Scientist: The target is S-adenosyl-L-methionine hydrolase from Pektosvirus: MIHTKERANSFTVFVSACRADKADQAFTRTNELRAWLKEYPAHVGVCVEEVTGVYREAGARQATYEHTFKVVCEDTMQVQRVCRYATFVFEQDCILVVNSQTHTAFLMSLDDAGFKSEPLTGIMQPVDCFYGEAGTIDSKGQLWEVR

The starting design is a 64-residue minibinder: SDLEKLRIVLKHKPPIRLDRDGKRVGFVEDGDLFAQFVFDEDLRLRVVSVYEKRTDEFVTFFFN

Backbone model:
Amino acid sequence: MIHTKERANSFTVFVSACRADKADQAFTRTNELRAWLKEYPAHVGVCVEEVTGVYREAGARQATYEHTFKVVCEDTMQVQRVCRYATFVFEQDCILVVNSQTHTAFLMSLDDAGFKSEPLTGIMQPVDCFYGEAGTIDSKGQLWEVR
Amino acid sequence: SDLEKLRIVLKHKPPIRLDRDGKRVGFVEDGDLFAQFVFDEDLRLRVVSVYEKRTDEFVTFFFN
């Protein structure tokens, strides 16, 4: 009998090494994350694109831009490895995770109680302008937001 | 050993900040070890999670 393995869902992860209160370290932190992602792609997933993360705090007039890595993970174990590294090494509050098949999204975080996922309403999709507090600008200049 | 990793990170007193859930956290780096400290509302240390970058292993310690 030939074993047919049903294809597992893959995930697209958006992860940054940047912090607003450590903006002077952005270049060094980004280079460290890039090196880590290249070292063991079978362990943590394949970085397929570097994008611009766009973040605007409520009430702020200016958006914050941060270098962000788009990583394709083949399972939740790889997603968790990315989340853990971002949390401990770069002090990130969460990572954005998009299901590659459904385009639904959630924020993943890690604390003393373990991994947590907060689902977002809508799907990751191209937009003409940002309505929310966070999105991405891909390498072709296309804006993306979970709506 | 896991206890030796704990001893190393406990030498640090990181600044405390709030995470997205309002928990009081501090972050420690010592060589290949990274740690998250969690404090209660009286600023007593309650939890330490230690991550070793080279092995991608982590362990959590709870305090009373």

Where do they meet?

Colleague: The binder's strands lie against a target helix bearing Arg84, Tyr85, Phe88 and Val89, and reach loops carrying the target's acidic Glu91, Asp93, Asp111 and Asp112. All structures, gains, losses and neutral effects here are computed, not measured.

Scientist: The first step is Tyr51 to Phe, in the binder's fourth strand. The tyrosine rests against the target's Arg84, Tyr85, Phe88 and Val89. Does this strengthen the binder's hold?

Colleague: No, predicted binding gets much weaker, so Tyr51 stays. The variant has no reliable pose to inspect. Since only the hydroxyl is removed, that group seems important, though the tyrosine's packing contacts don't explain why.

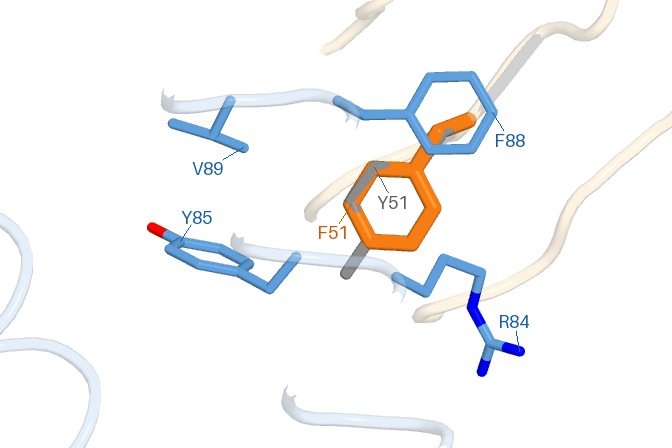
Tyr51 to Phe laid onto the earlier design's pose, with the old side chain gray, the new one orange, and target Arg84, Tyr85, Phe88 and Val89 blue. In every panel, a dashed line is a polar contact in that particular model; a bond that most other predictions lack is treated as absent in the text.

Scientist: Glu29, in the binder's second strand, has no steady contact with the target. Is Glu29 to Arg worth it?

Colleague: Probably, yes. A gain in binding is predicted. Arg29 forms a salt bridge with the target's Glu32, so a longer, positive side chain apparently makes use of an acid that glutamate could not pair with. This becomes the best design so far.

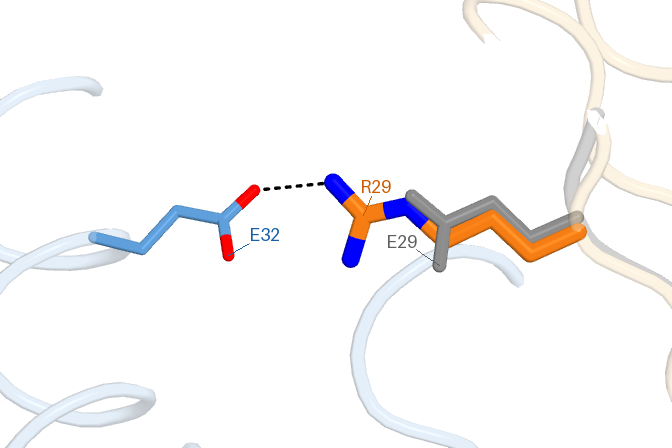
Glu29 to Arg, with the target's Glu32.

Scientist: Asp56, in the binder's fifth strand, hydrogen-bonds to the target's His43 and forms a salt bridge with its Arg84. True or false: Asp56 to Arg makes a weaker binder.

Colleague: True, it is predicted to be weaker, and Asp56 is kept. The variant can't be placed with confidence. Reversing the charge probably replaces attraction to the target's Arg84 with repulsion.

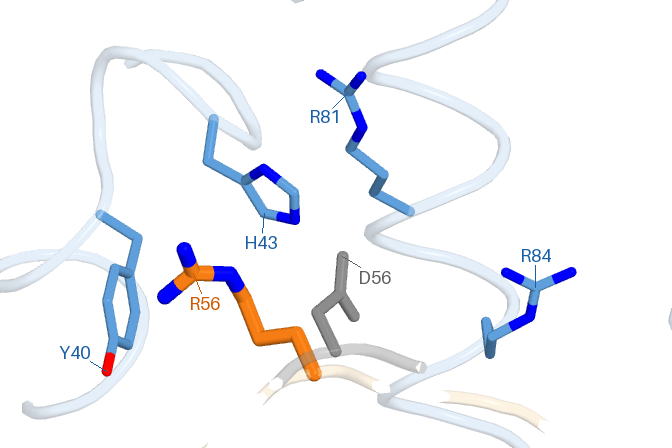
Asp56 to Arg, with the target's Tyr40, His43, Arg81 and Arg84.

Scientist: In the binder's third strand, Phe34 lies against the target's Phe88 and Val89. Does the Phe34 to Leu variant lose affinity?

Colleague: Yes, predicted affinity is lost, so Phe34 remains. Leucine reaches the same two residues, and the binder's Lys53 gains contact with the target's Val89. The partners alone don't explain the loss, but a flat ring may fit this surface better than a branched chain.

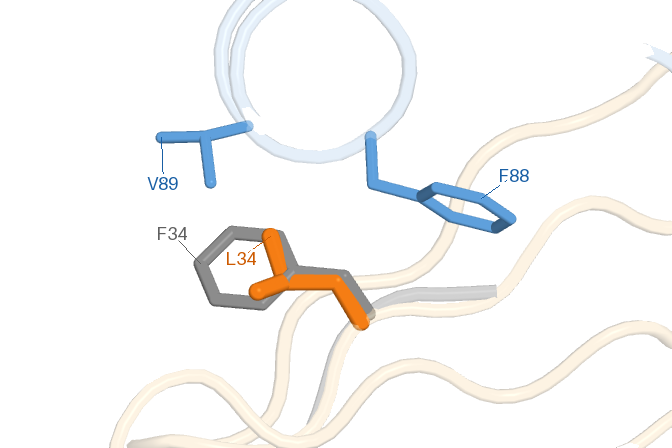
Phe34 to Leu, with the target's Phe88 and Val89.

Scientist: Phe27, in the binder's second strand, leans on the target's Glu91. Does Phe27 to Leu enhance binding?

Colleague: No, it sharply reduces predicted binding and is dropped. No dependable pose emerges. Leucine is still hydrophobic, which suggests that the ring's breadth or shape matters here.

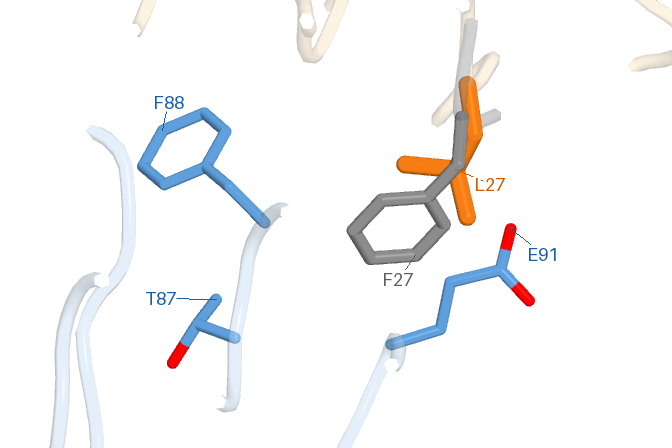
Phe27 to Leu, with the target's Thr87, Phe88 and Glu91.

Scientist: Take Phe27 to Tyr, at that same contact with the target's Glu91. Which binds more tightly, this variant or the best design so far?

Colleague: Neither; they look equivalent in the predictions, and Phe27 stays. Tyrosine meets the target's Glu91 and Thr87, while the binder's Gln36 settles against the target's Phe88. Keeping the aromatic ring seems sufficient, and the extra contacts bring no evident benefit.

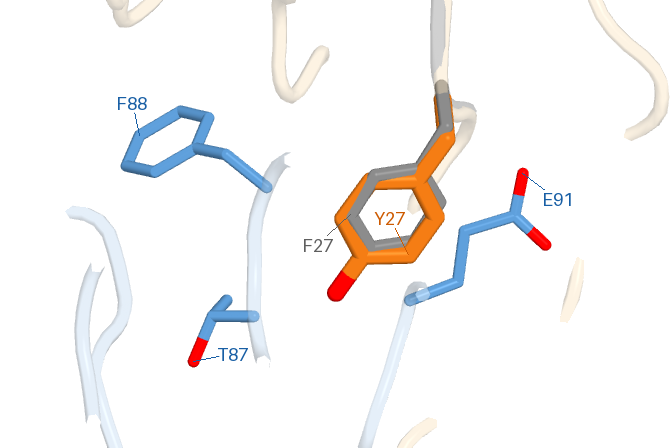
Phe27 to Tyr, with the target's Thr87, Phe88 and Glu91.

Scientist: Val47, in the binder's fourth strand, sits against the target's Asp112. Does Val47 to His strengthen the hold?

Colleague: No, computed binding stays roughly where it was, so Val47 is retained. Histidine keeps the packing and adds a hydrogen bond to that aspartate. Elsewhere, binder Gln36 gains contact with target Phe88, but binder Asp56 loses its hydrogen bond to target His43. These changes may cancel out.

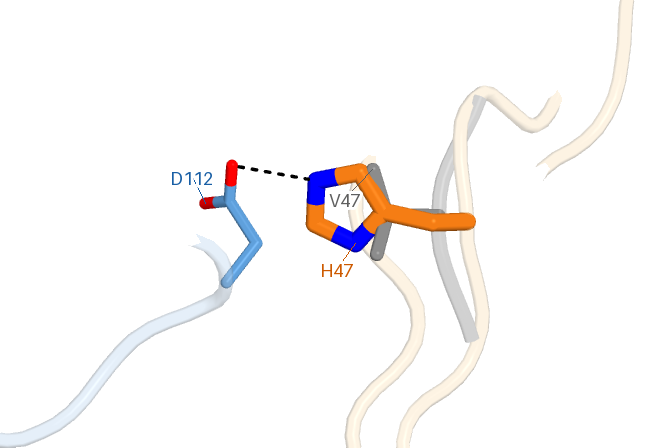
Val47 to His, with the target's Asp112.

Scientist: Back to the binder's Asp56, partner of the target's His43 and Arg84. Is Asp56 to Met worth making?

Colleague: Probably not; binding is predicted to fall steeply, and the aspartate stays. The variant's placement is uncertain, but methionine cannot form the salt bridge and is a poor hydrogen-bond partner. Together with the arginine result, this suggests the position needs its carboxylate.

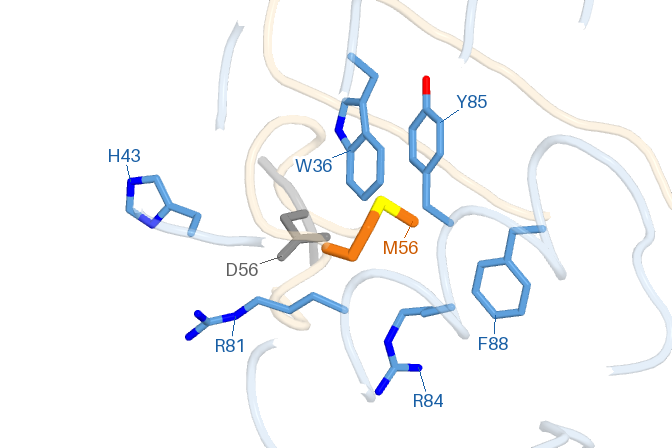
Asp56 to Met, with the target's Trp36, His43, Arg81, Arg84, Tyr85 and Phe88.

Scientist: The binder's loop residue Asp21 forms a salt bridge with the target's Lys116 but also lies near its Asp111. True or false: Asp21 to Ser weakens binding.

Colleague: False, it is predicted to bind more strongly. Serine makes no lasting contact with the target, so relief from the neighbouring negative charge probably outweighs the lost salt bridge. A charge pair has to be judged along with its surroundings. Ser21 joins Arg29 in the best design so far.

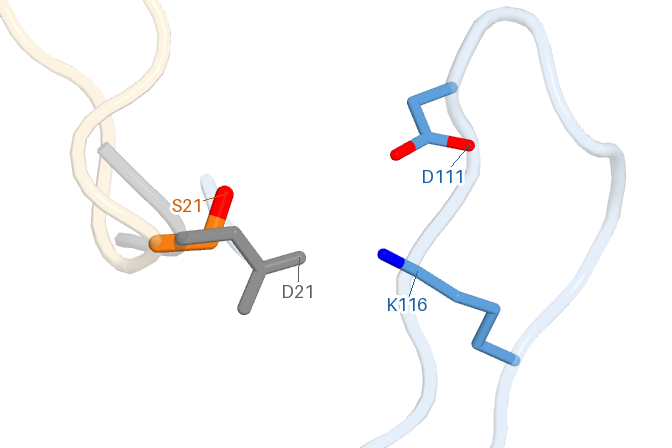
Asp21 to Ser, with the target's Asp111 and Lys116.

Scientist: Arg17, in the binder's first strand, forms a salt bridge with the target's Asp93 and hydrogen-bonds to the backbone of its Glu91. It also presses against the target's like-charged Arg19. Does the Arg17 to Val variant lose affinity?

Colleague: Yes, a large loss is predicted, so Arg17 is kept. Valine only grazes the target's Arg19 and Asp21. Short and nonpolar, it gives up both polar links, which appear to be worth more than any repulsion it removes.

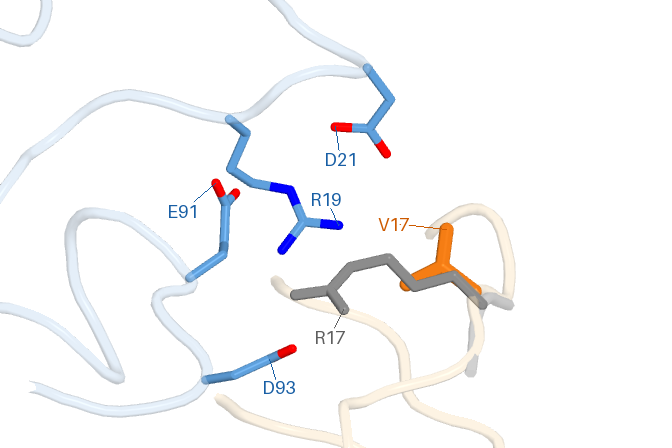
Arg17 to Val, with the target's Arg19, Asp21, Glu91 and Asp93.

Scientist: Ala35, in the binder's third strand, just brushes the target's Phe88. Does Ala35 to Ile enhance binding?

Colleague: No, it greatly reduces modelled binding, and Ala35 remains. There is no trustworthy pose, and alanine's faint contact doesn't account for such a loss. The bulkier side chain may crowd the interface or the binder's own fold.

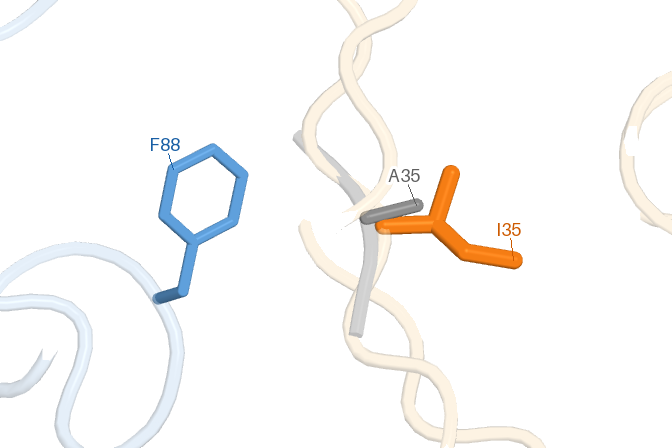
Ala35 to Ile, with the target's Phe88.

Scientist: Phe34 to Val replaces the binder ring that covers the target's Phe88 and Val89. Which binds more tightly, the variant or the best design so far?

Colleague: The best design so far is predicted to, so it stands. Valine keeps contact with target Phe88 but loses Val89, which the binder's Lys53 now touches. As with leucine, a branched side chain seems a poor substitute for the ring.

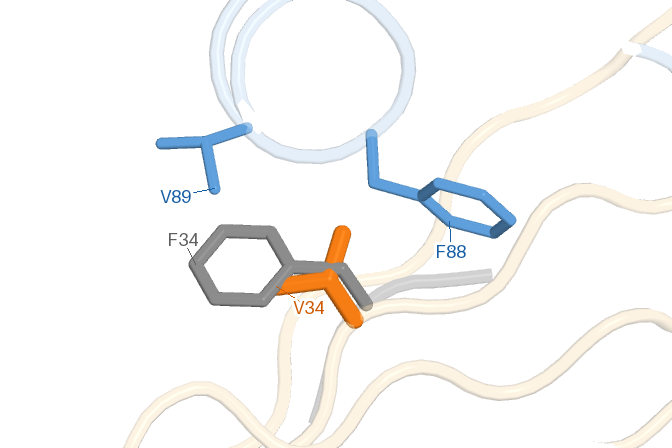
Phe34 to Val, with the target's Phe88 and Val89.

Scientist: Gln36, in the binder's third strand, only skims the target's Thr87, Phe88, Leu110, Asp111 and Asp112. Does Gln36 to Lys strengthen the hold?

Colleague: Yes, it strengthens predicted binding a great deal. Lysine lies against the target's Phe88 and hydrogen-bonds to the backbone of its Leu110, a residue the binder's Phe58 now touches too. The long carbon chain likely supplies packing while delivering the amine to the backbone, and the nearby acidic loop may favor its charge. Lys36 is carried forward with Arg29 and Ser21.

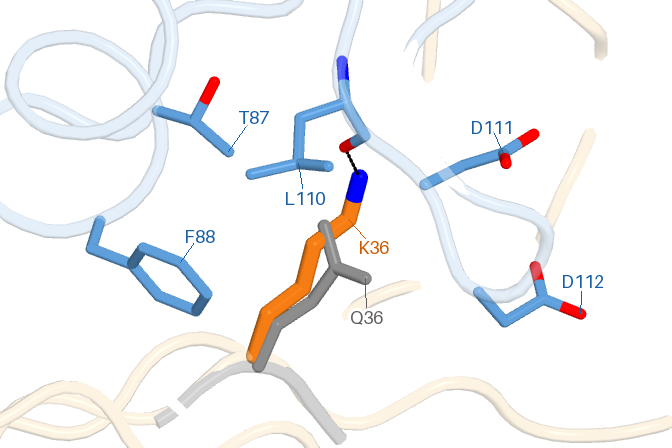
Gln36 to Lys, with the target's Thr87, Phe88, Leu110, Asp111 and Asp112.

Scientist: The next step is Phe34 to His, again where the binder meets the target's Phe88 and Val89. Worth it?

Colleague: Not for binding; little change is expected, and Phe34 stays. Histidine keeps both contacts and hydrogen-bonds to the backbone of target Phe88, while binder Lys53 picks up target Val89. That fits a preference for a flat ring, even a polar one.

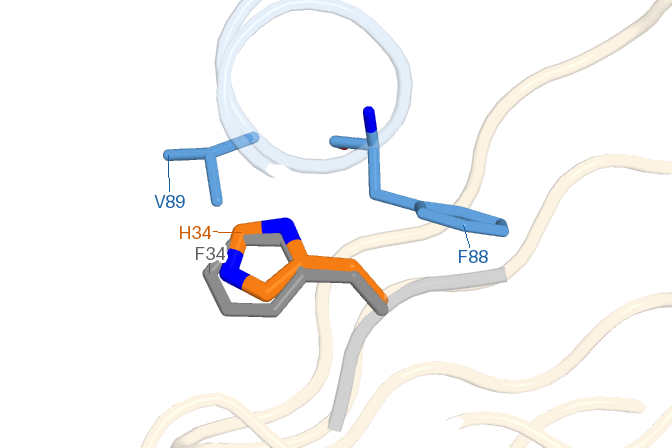
Phe34 to His, with the target's Phe88 and Val89.

Scientist: The binder's loop residue Lys53 now forms a salt bridge with the target's Glu32 and rests on its Tyr85. True or false: Lys53 to Phe makes a weaker binder.

Colleague: True, it is predicted to be far weaker, so Lys53 is retained. Phenylalanine reaches the target's Trp36, Tyr40 and Tyr85, but the salt bridge is gone. Binder Tyr51 also loses its packing with target Tyr85 and Val89, and binder Asp56 loses a backbone hydrogen bond with target Arg84. The new ring seems to gain its contacts at its neighbours' expense.

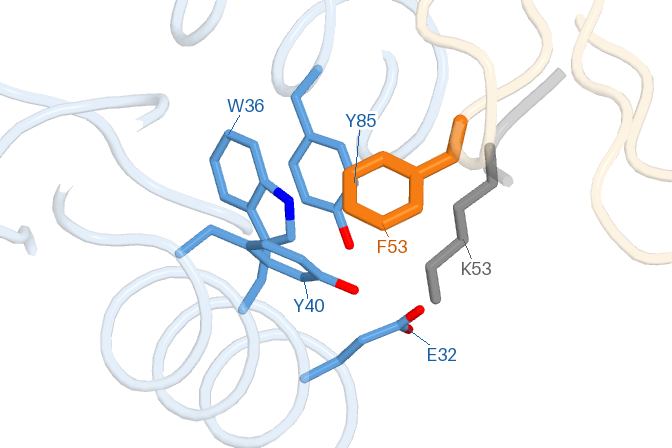
Lys53 to Phe, with the target's Glu32, Trp36, Tyr40 and Tyr85.

Scientist: Asp19, in the binder's first strand, makes only glancing contact with the target's Asp93. Does the Asp19 to Asn variant lose affinity?

Colleague: No, predicted affinity is preserved, though without a gain the mutation isn't adopted. Asparagine touches the same residue just as lightly. The position is probably too loosely engaged for its charge to matter much.

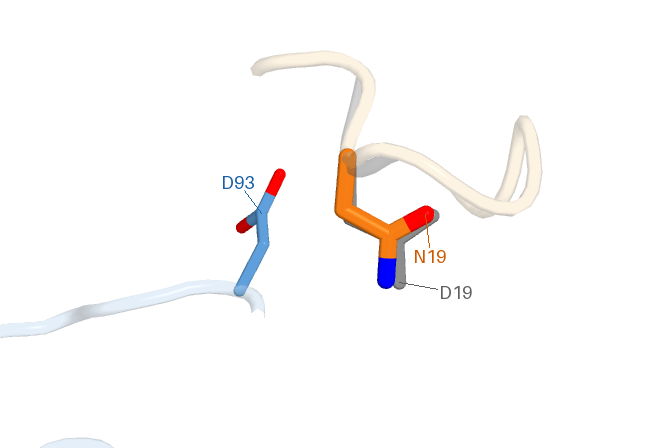
Asp19 to Asn, with the target's Asp93.

Scientist: Phe58, in the binder's fifth strand, contacts the target's Arg84, Phe88 and Leu110. Does Phe58 to Val enhance binding?

Colleague: No, computed binding is essentially unaltered, and Phe58 stays. Valine still meets the target's Arg84 and Phe88 but not Leu110, suggesting that a smaller hydrophobic side chain provides enough packing here.

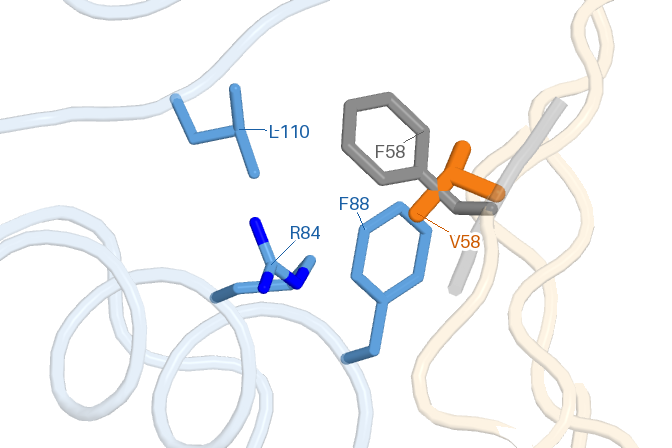
Phe58 to Val, with the target's Arg84, Phe88 and Leu110.

Scientist: Which design is best overall?

Colleague: The one combining Asp21 to Ser, Glu29 to Arg and Gln36 to Lys. It is predicted to bind far better than the start, with a confidently modelled interface. Its sequence is: SDLEKLRIVLKHKPPIRLDRSGKRVGFVRDGDLFAKFVFDEDLRLRVVSVYEKRTDEFVTFFFN

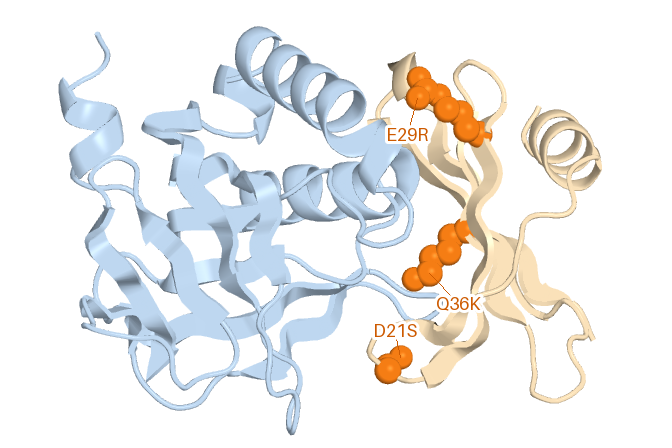
The whole final complex, with the target pale blue, the binder pale orange and the side chains that differ from the start as orange spheres.

Scientist: So what does this target want from a binder?

Colleague: The predictions favor rings along the target's Phe88 helix and nearby Glu91: tyrosine at binder position 51, phenylalanine or histidine at 34, and phenylalanine or tyrosine at 27. Around them, they favor matched charges, with binder Arg17 at target Asp93, binder Asp56 at target Arg84 and His43, and binder Arg29 and Lys53 at target Glu32. Lysine suits binder position 36, where it both packs and reaches the target's backbone, and neutral serine is preferred to aspartate at 21.

Binder positions 19, 47 and 58 tolerate the mutations tried. The predictions argue against swapping the rings at 27 and 34 for branched chains, removing the hydroxyl at 51, putting isoleucine's bulk at 35, or trading the salt bridges at 17, 53 and 56 for hydrophobic side chains.